The binder covers a largely acidic surface of a bacterial DUF1292 domain-containing protein. Glutamates and aspartates from loops, a helix and strands lie beside a patch of tyrosine, leucine and proline side chains. The binder is an antibody Fv.

Target sequence: MAKKSKEQSFALCIENKECEDLEKRKIYRVLPDDEATQEGYLRIVDDSGEDYLYPESYFVLVELPREAQDALQIAS

Starting design: VH: QVQLVQSGAEVKKPGASVKVSCKAFGYTFRFKDIHWVRQAPGQGLEWVGWIKIRSGKTNYAQKFQGRVTMTRDTSISTAYMELSRLRSDDTAVYYCAREGIPPSGLDIWGQGTMVTVSS VL: DIQMTQSPSSVSASVGDRVTIACRASESISSKLNWYQQRPGKAPQLLIYAASRLQSGVPSRFSGSGSGTDFTLTINSLQPEDFATYYCQQYYSSSYTFGGGTKLEIK

Folding the sequences together gives this model.
């Protein structure tokens, strides 16, 4: 599905070795960064509230319906 | 090779401003954030702030709020720090340094820029 | 701001010695602590990140440990090039702070 003007994609953290700032089984916002994605990274808004690049292998991308976003309070 | 190259030494009078540049080589500039750290003669390291290269968002140490401005120009892979209303105790070497990804410390440092503030 | 206190402020040691340097945070910073080495007249260099992870290219005689508020840097079998000043730095807060430094001098 094409994501025009949508700034919110989501990733489920499945790995946090060497990145203990991440919580396994937590869902994070993903900001668009095509160049980073080509290099094997996702731009994640972590628990600090700031965005950083993390290895994409730490995550599984997920699509969240609006109801799930609202229930998790993860929408912008 | 990966490196950060800073502009040359500056001598300023109290009340003036200084703008230090930091040009990045050998990596994708907007992937890694830039921090500024200063060191007065004979003293320890003091964090000044960071700039997120992708967004331009900044965060400054409280001590420098209102006097420091950090910017970048991604087209020439260059970060800048401007410090205004200089005083003699701003005399220091100013370093730029990049932060690794994922966040993993300041892994590459510029050579430093000496800023001397004297009347 | 999170305050970082290093001890001792200086230490004298001989080549081959084992040295430990302490860093204490004013509040828990989890394991979000880095260690840097600075030789006279040079920019700092990253040694250890995330309290215990060795930066690429750093000799294995360096090690870091601790979490929460108390951290140590250990140098086993000191070499001549290890005589420098060492700084800890927290990145738990988005506003980073450095310790005051520990100068390691040859005896």
């Amino acid at each position: 599905m094409a994501k025009k003007s949508k700034e919110q994609s989501f990733a489920l953290c499945i790995e946090n070795k060497e990145c203990e700032d991440l919580e396994k089984r937590k869902i994070y916002r993903v900001l668009p960064d095509d160049e980073a994605t080509q290099e094997g990274y996702l731009r994640i808004v972590d628990d600090s509230g700031e965005d950083y690049l993390y290895p994409e292998s730490y995550f599984v991308l997920v699509e969240l319906p609006r109801e799930a976003q609202d229930a998790l309070q993860i929408a912008s | 090779q990966v490196q950060l190259v800073q502009s040359g030494a500056e001598v300023k009078k109290p009340g003036a401003s200084v703008k230090v540049s930091c040009k990045a080589f050998g990596y994708t500039f907007r992937f890694k954030d830039i921090h500024w750290v200063r060191q007065a003669p004979g003293q320890g390291l003091e964090w000044v702030g960071w700039i997120k290269i992708r967004s331009g968002k900044t965060n400054y140490a409280q001590k420098f709020q209102g006097r420091v401005t950090m910017t970048r120009d991604t087209s020439i892979s260059t970060a800048y720090m401007e410090l205004s209303r200089l005083r003699s105790d701003d005399t220091a070497v100013y370093y730029c340094a990049r932060e690794g990804i994922p966040p993993s410390g300041l892994d590459i440092w510029g050579q430093g820029t000496m800023v001397t503030v004297s009347s | 701001d999170i305050q970082m206190t290093q001890s001792p402020s200086s230490v004298s040691a001989s080549v081959g010695d084992r040295v430990t340097i302490a860093c204490r945070a004013s509040e828990s910073i989890s394991s979000k602590l880095n260690w840097y080495q600075q030789r006279p007249g040079k920019a700092p260099q990253l040694l250890i990140y995330a309290a215990s992870r060795l930066q690429s290219g750093v000799p294995s005689r360096f090690s870091g440990s601790g979490s929460g508020t108390d951290f140590t840097l250990t140098i086993n079998s000191l070499q001549p090039e290890d005589f420098a000043t060492y700084y800890c730095q927290q990145y738990y807060s988005s506003s980073y702070t450095f310790g005051g430094g520990t100068k390691l001098e040859i005896k």

All structures and binding changes described here are computed predictions, and none has been measured. Binder residues carry the prefix H: (heavy chain) or L: (light chain), target residues have no prefix, and numbering is sequential along each chain.

In the starting design, which serves as the first lead, H:Arg30, H:Arg54, H:Lys57, L:Lys32 and L:Arg53 form salt bridges with the target. H:Phe31 rests against the helix and Leu53, while CDR-H3 covers the tyrosine patch.

## Variant 1

Against the current lead, H:Arg30→Ile + H:Lys52→Arg + H:Arg54→Ser likely loses heavily on binding. The mutations remove the arginines that pair with Glu35 and Asp33 and alter the residue that hydrogen-bonds to the Asp51 backbone. The variant cannot be placed reliably, so its contacts are unknown.

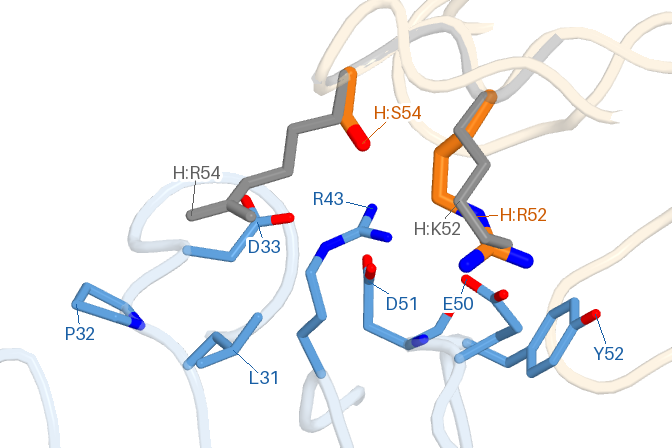
H:Arg54→Ser and H:Lys52→Arg are overlaid on the earlier pose near Asp33, Arg43 and Asp51, with old side chains gray, new ones orange and target residues blue. Here and below, any dashes link polar atoms that lie close in one sampled model; the description keeps to bonds found in a majority of the models.

## Variant 2

Per the model, H:Arg30→Tyr + H:Phe31→Lys + H:Pro103→Met probably impairs recognition of the target severely. The original residues pair with Glu35, cover the helix and touch Tyr52 and Tyr54, respectively. No dependable pose emerges, and the three effects cannot be separated.

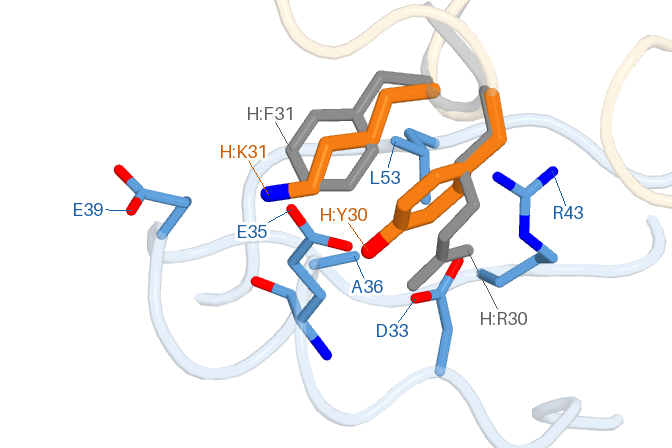
H:Phe31→Lys and H:Arg30→Tyr are overlaid on the earlier pose near Glu35, Glu39 and Leu53.

## Variant 3

H:Lys52→Arg, when placed alone in the current lead, shifts predicted binding very unfavorably. The lysine lies against Glu50 and Asp51 and bonds to the latter's backbone. Arginine keeps the charge, so its bulkier head may suit these surroundings poorly, though no reliable pose confirms this.

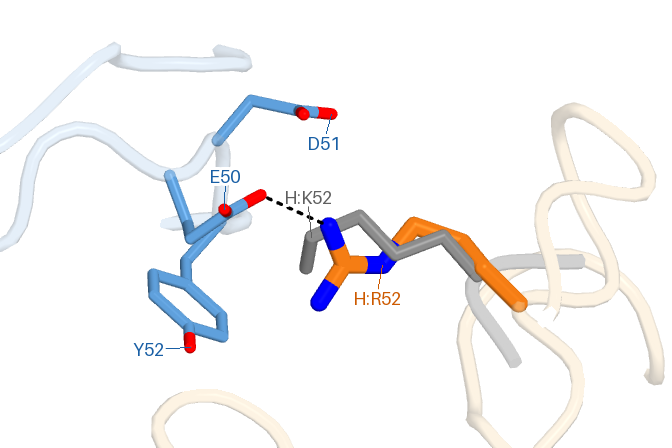
H:Lys52→Arg is shown beside Glu50, Asp51 and Tyr52.

## Variant 4

Against the current lead, H:Lys57→Asp likely loses on binding by a wide margin. The lysine forms a salt bridge with Glu50. The variant's placement is uncertain, but a carboxylate here plausibly turns attraction into repulsion.

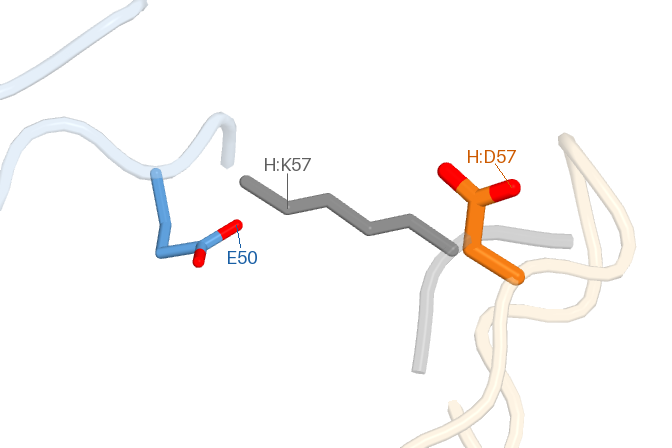
H:Lys57→Asp is shown with Glu50.

## Variant 5

Per the model, H:Arg54→Tyr probably enhances recognition of the target. The CDR-H2 arginine pairs with Asp33 but also sits near the positive Arg43. Tyrosine keeps the hydrogen bond to the Pro32 backbone and the packing against Asp33 and Arg43. Relief from repulsion may therefore outweigh the lost salt bridge. This variant becomes the current lead.

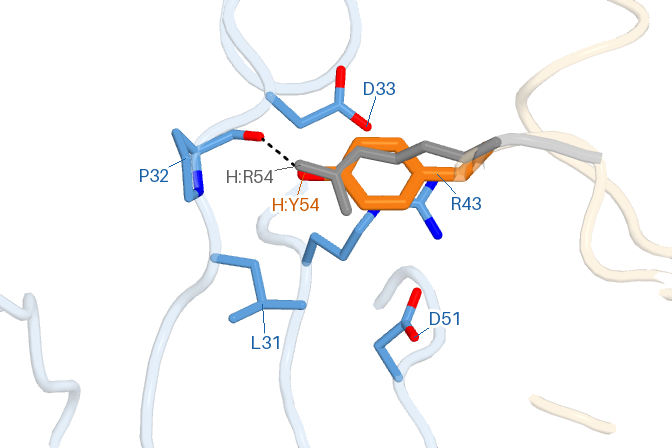
H:Arg54→Tyr is shown among Pro32, Asp33 and Arg43.

## Variant 6

H:Thr28→Asn, when placed in the current lead, leaves predicted binding about where it was. The CDR-H1 threonine only grazes Glu35, whereas asparagine hydrogen-bonds to it. Meanwhile, H:Arg30 loses both a salt bridge to Asp33 and its proximity to Arg43. These changes may offset one another, and the mutation is not kept.

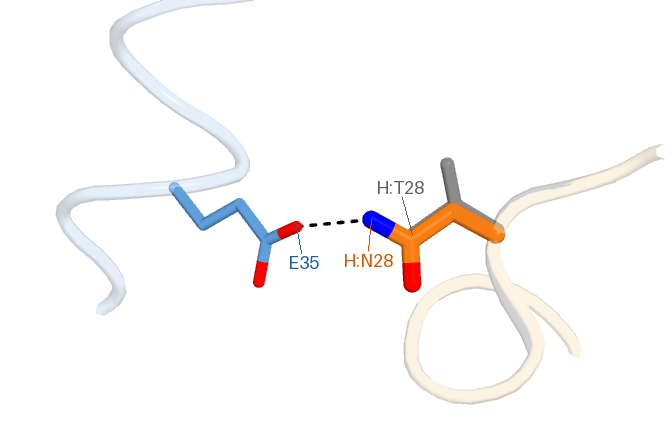
H:Thr28→Asn is shown with Glu35.

## Variant 7

Against the current lead, H:Phe31→Asn + H:Pro103→Gly + L:Arg53→Asn likely loses badly on binding. The mutations remove rings that contact the helix and the tyrosine patch, along with the charge that pairs with Glu20. No trustworthy pose shows which loss matters most.

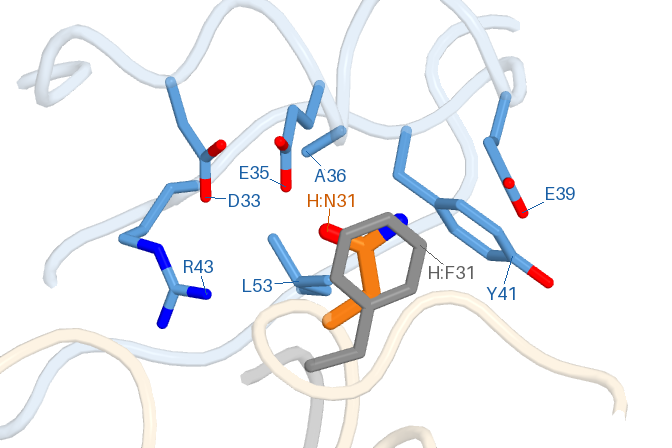
H:Phe31→Asn is shown near Glu35, Ala36, Glu39 and Leu53.

## Variant 8

Per the model, H:Thr28→Tyr + H:Phe31→Tyr + H:Tyr54→Gly probably impairs recognition greatly. Glycine removes the ring lying against Asp33 and Arg43, while the new tyrosines add bulk near the helix. Either could contribute, but the bound arrangement is unresolved.

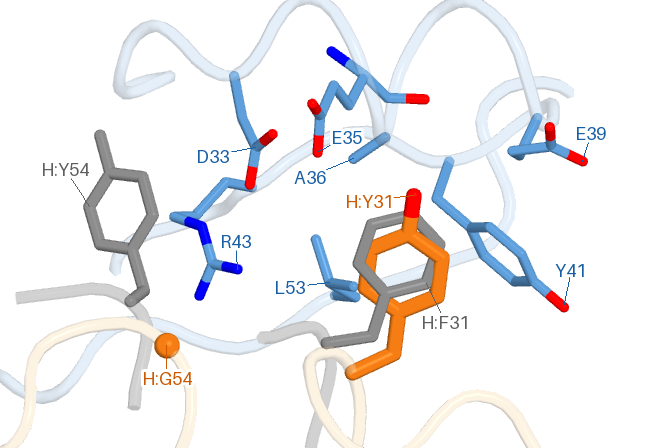
H:Phe31→Tyr and H:Tyr54→Gly are shown near Asp33, Glu35, Arg43 and Leu53.

## Variant 9

H:Lys32→His + H:Ile53→Pro + L:Arg53→Lys, when placed in the current lead, favorably shifts predicted binding. Neither heavy-chain position contacts the target steadily, before or after. L:Lys53 stays against Glu18 but lacks the arginine's salt bridge to Glu20, and H:Pro102 gains contact with Pro55. These contacts do not readily explain the gain. An effect on loop shape is possible, though no single mutation can be credited. All three are carried forward in the new lead.

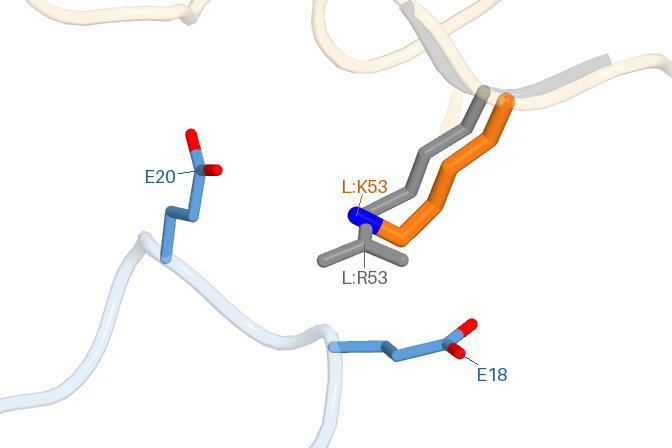
L:Arg53→Lys is shown beside Glu18 and Glu20.

## Variant 10

Against the current lead, H:Lys52→Arg likely ties on binding and is not kept. Arginine retains the bond to the Asp51 backbone and adds salt bridges with Glu50 and Asp51. However, it approaches Arg43, and L:Lys32 loses its packing against Asp21. The contrast with variant 3 suggests that context matters, perhaps because H:Arg54 no longer adds another positive charge near Arg43.

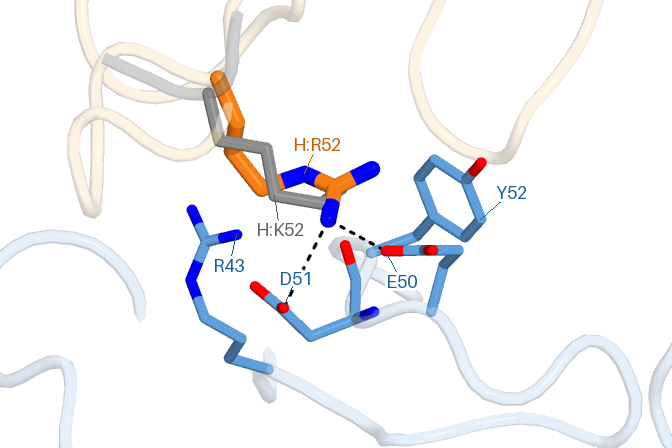
H:Lys52→Arg is shown among Arg43, Glu50 and Asp51.

## Variant 11

Per the model, H:Phe31→Asn probably leaves recognition intact. Asparagine gives up the ring's packing along the helix but still touches Leu53 and hydrogen-bonds to Glu39. Among other adjustments, H:Thr28 also bonds to Glu39, so polar contacts may compensate. The lead retains phenylalanine.

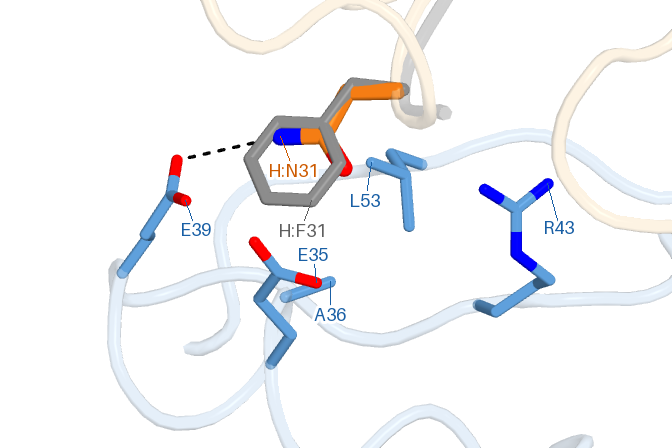
H:Phe31→Asn is shown with Glu35, Glu39 and Leu53.

## Variant 12

H:Trp50→His + H:Tyr54→Leu + L:Lys53→Arg, when placed in the current lead, unfavorably shifts predicted binding. Histidine loses the tryptophan's contact with Glu50. Leucine still touches Arg43 but neither packs against Asp33 nor bonds to Pro32. Together, these losses appear to outweigh the restored Glu20 salt bridge and new packing elsewhere.

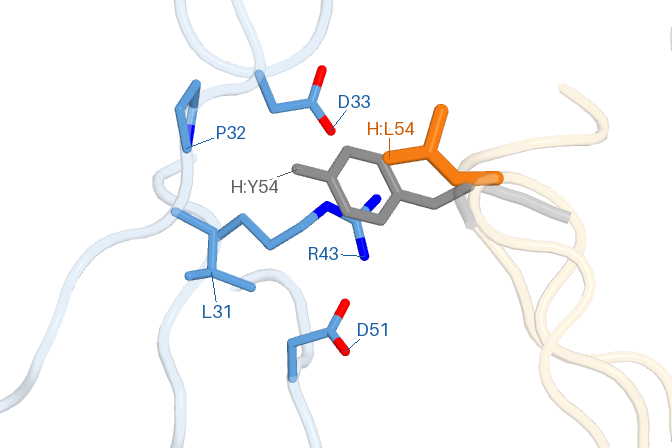
H:Tyr54→Leu is shown near Pro32, Asp33 and Arg43.

## Variant 13

Against the current lead, H:Pro103→Gly likely loses on binding. Its contacts with Tyr52 and Tyr54 disappear. H:Ile101 also leaves Tyr41 and Leu53, and H:Pro102 trades Cys19 for Tyr52. This spread suggests that proline both supplies nonpolar surface and holds CDR-H3 in shape.

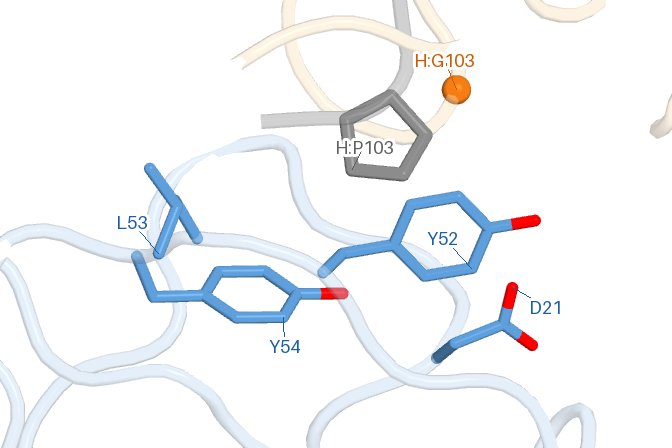
H:Pro103→Gly is shown beside Tyr52, Leu53 and Tyr54.

## Variant 14

Per the model, H:Lys52→Asn probably preserves recognition of the target. The neutral amide loses the lysine's packing against Asp51 but still hydrogen-bonds to that residue, suggesting that a positive charge is dispensable here. The lead is unchanged.

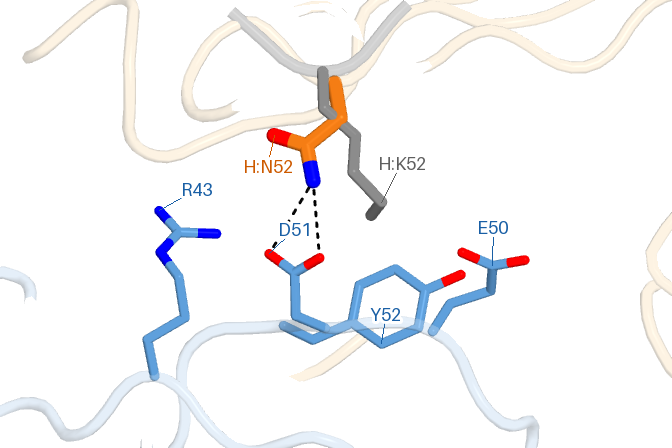
H:Lys52→Asn is shown near Arg43, Glu50 and Asp51.

## Variant 15

H:Tyr54→His + H:Glu99→Asp + H:Pro103→Leu, when placed in the current lead, shifts predicted binding unfavorably. Histidine hydrogen-bonds to Arg43 and Asp51 but lets go of Pro32 and Asp33. Aspartate loses a marginal contact with Tyr52, and leucine reaches the target's Tyr52 but not its Tyr54. Any of these losses may contribute.

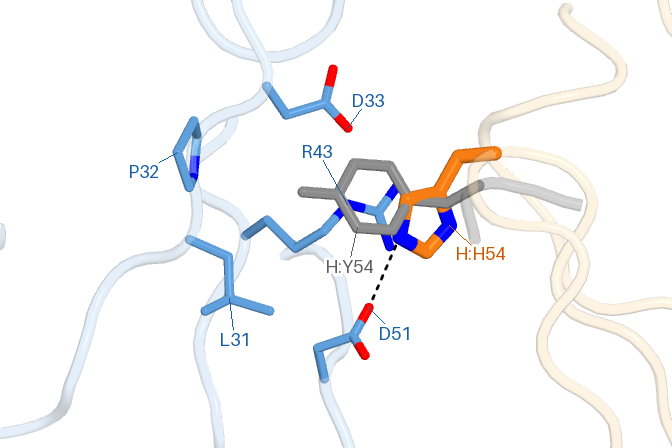
H:Tyr54→His is shown among Pro32, Asp33, Arg43 and Asp51.

## Variant 16

Against the current lead, L:Ser31→Tyr likely ties on binding and is not kept. The CDR-L1 serine scarcely reaches Glu20, whereas tyrosine lies against it and hydrogen-bonds to both Glu20 and Asp21. The contacts do not explain why this brings no predicted gain.

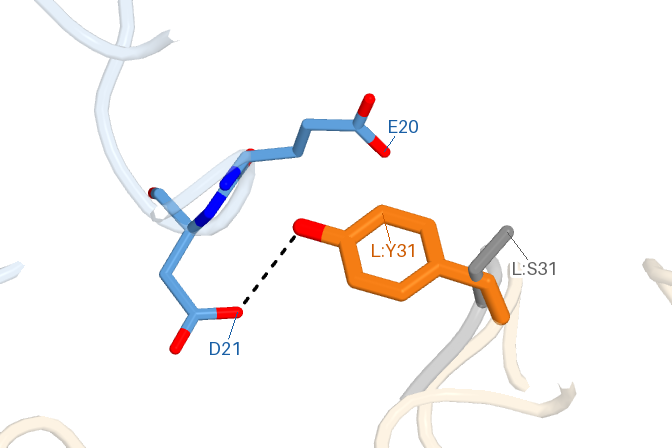
L:Ser31→Tyr is shown beside Glu20 and Asp21.

## The resulting design

The best design overall is variant 9, which carries H:Lys32→His + H:Ile53→Pro + H:Arg54→Tyr + L:Arg53→Lys. Its interface is modelled with confidence, and it is predicted to bind far better than the starting design.

Final sequence: VH: QVQLVQSGAEVKKPGASVKVSCKAFGYTFRFHDIHWVRQAPGQGLEWVGWIKPYSGKTNYAQKFQGRVTMTRDTSISTAYMELSRLRSDDTAVYYCAREGIPPSGLDIWGQGTMVTVSS VL: DIQMTQSPSSVSASVGDRVTIACRASESISSKLNWYQQRPGKAPQLLIYAASKLQSGVPSRFSGSGSGTDFTLTINSLQPEDFATYYCQQYYSSSYTFGGGTKLEIK

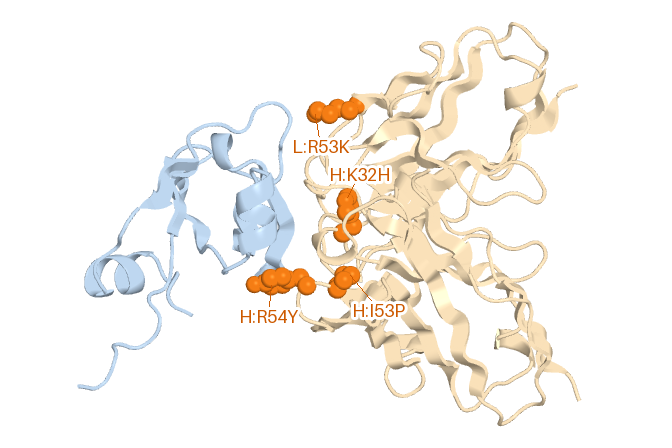
The final complex is shown with the target pale blue, the binder pale orange and the side chains that differ from the start as orange spheres.

## What this target favors

The predictions favor nonpolar CDR-H3 packing supported by well-placed positive charges. H:Ile101, H:Pro102 and H:Pro103 cover the tyrosine patch, and H:Trp50 lies against Glu50. H:Arg30 pairs with Asp33 and Glu35, H:Lys57 with Glu50, and L:Lys32 with Asp21. Beside Arg43, the preferred residue is H:Tyr54, a neutral aromatic that also bonds to the Pro32 backbone. H:His32, H:Pro53 and L:Lys53 are supported only as a set.

In this design, H:31 accepts phenylalanine or a hydrogen-bonding asparagine, and H:52 accepts lysine, arginine or asparagine, each bonding to Asp51. Extra polar contacts alone do not ensure better predicted binding. The predictions argue against aspartate at H:57, flexible glycine at H:103, and arginine at H:54, especially alongside a second arginine at H:52.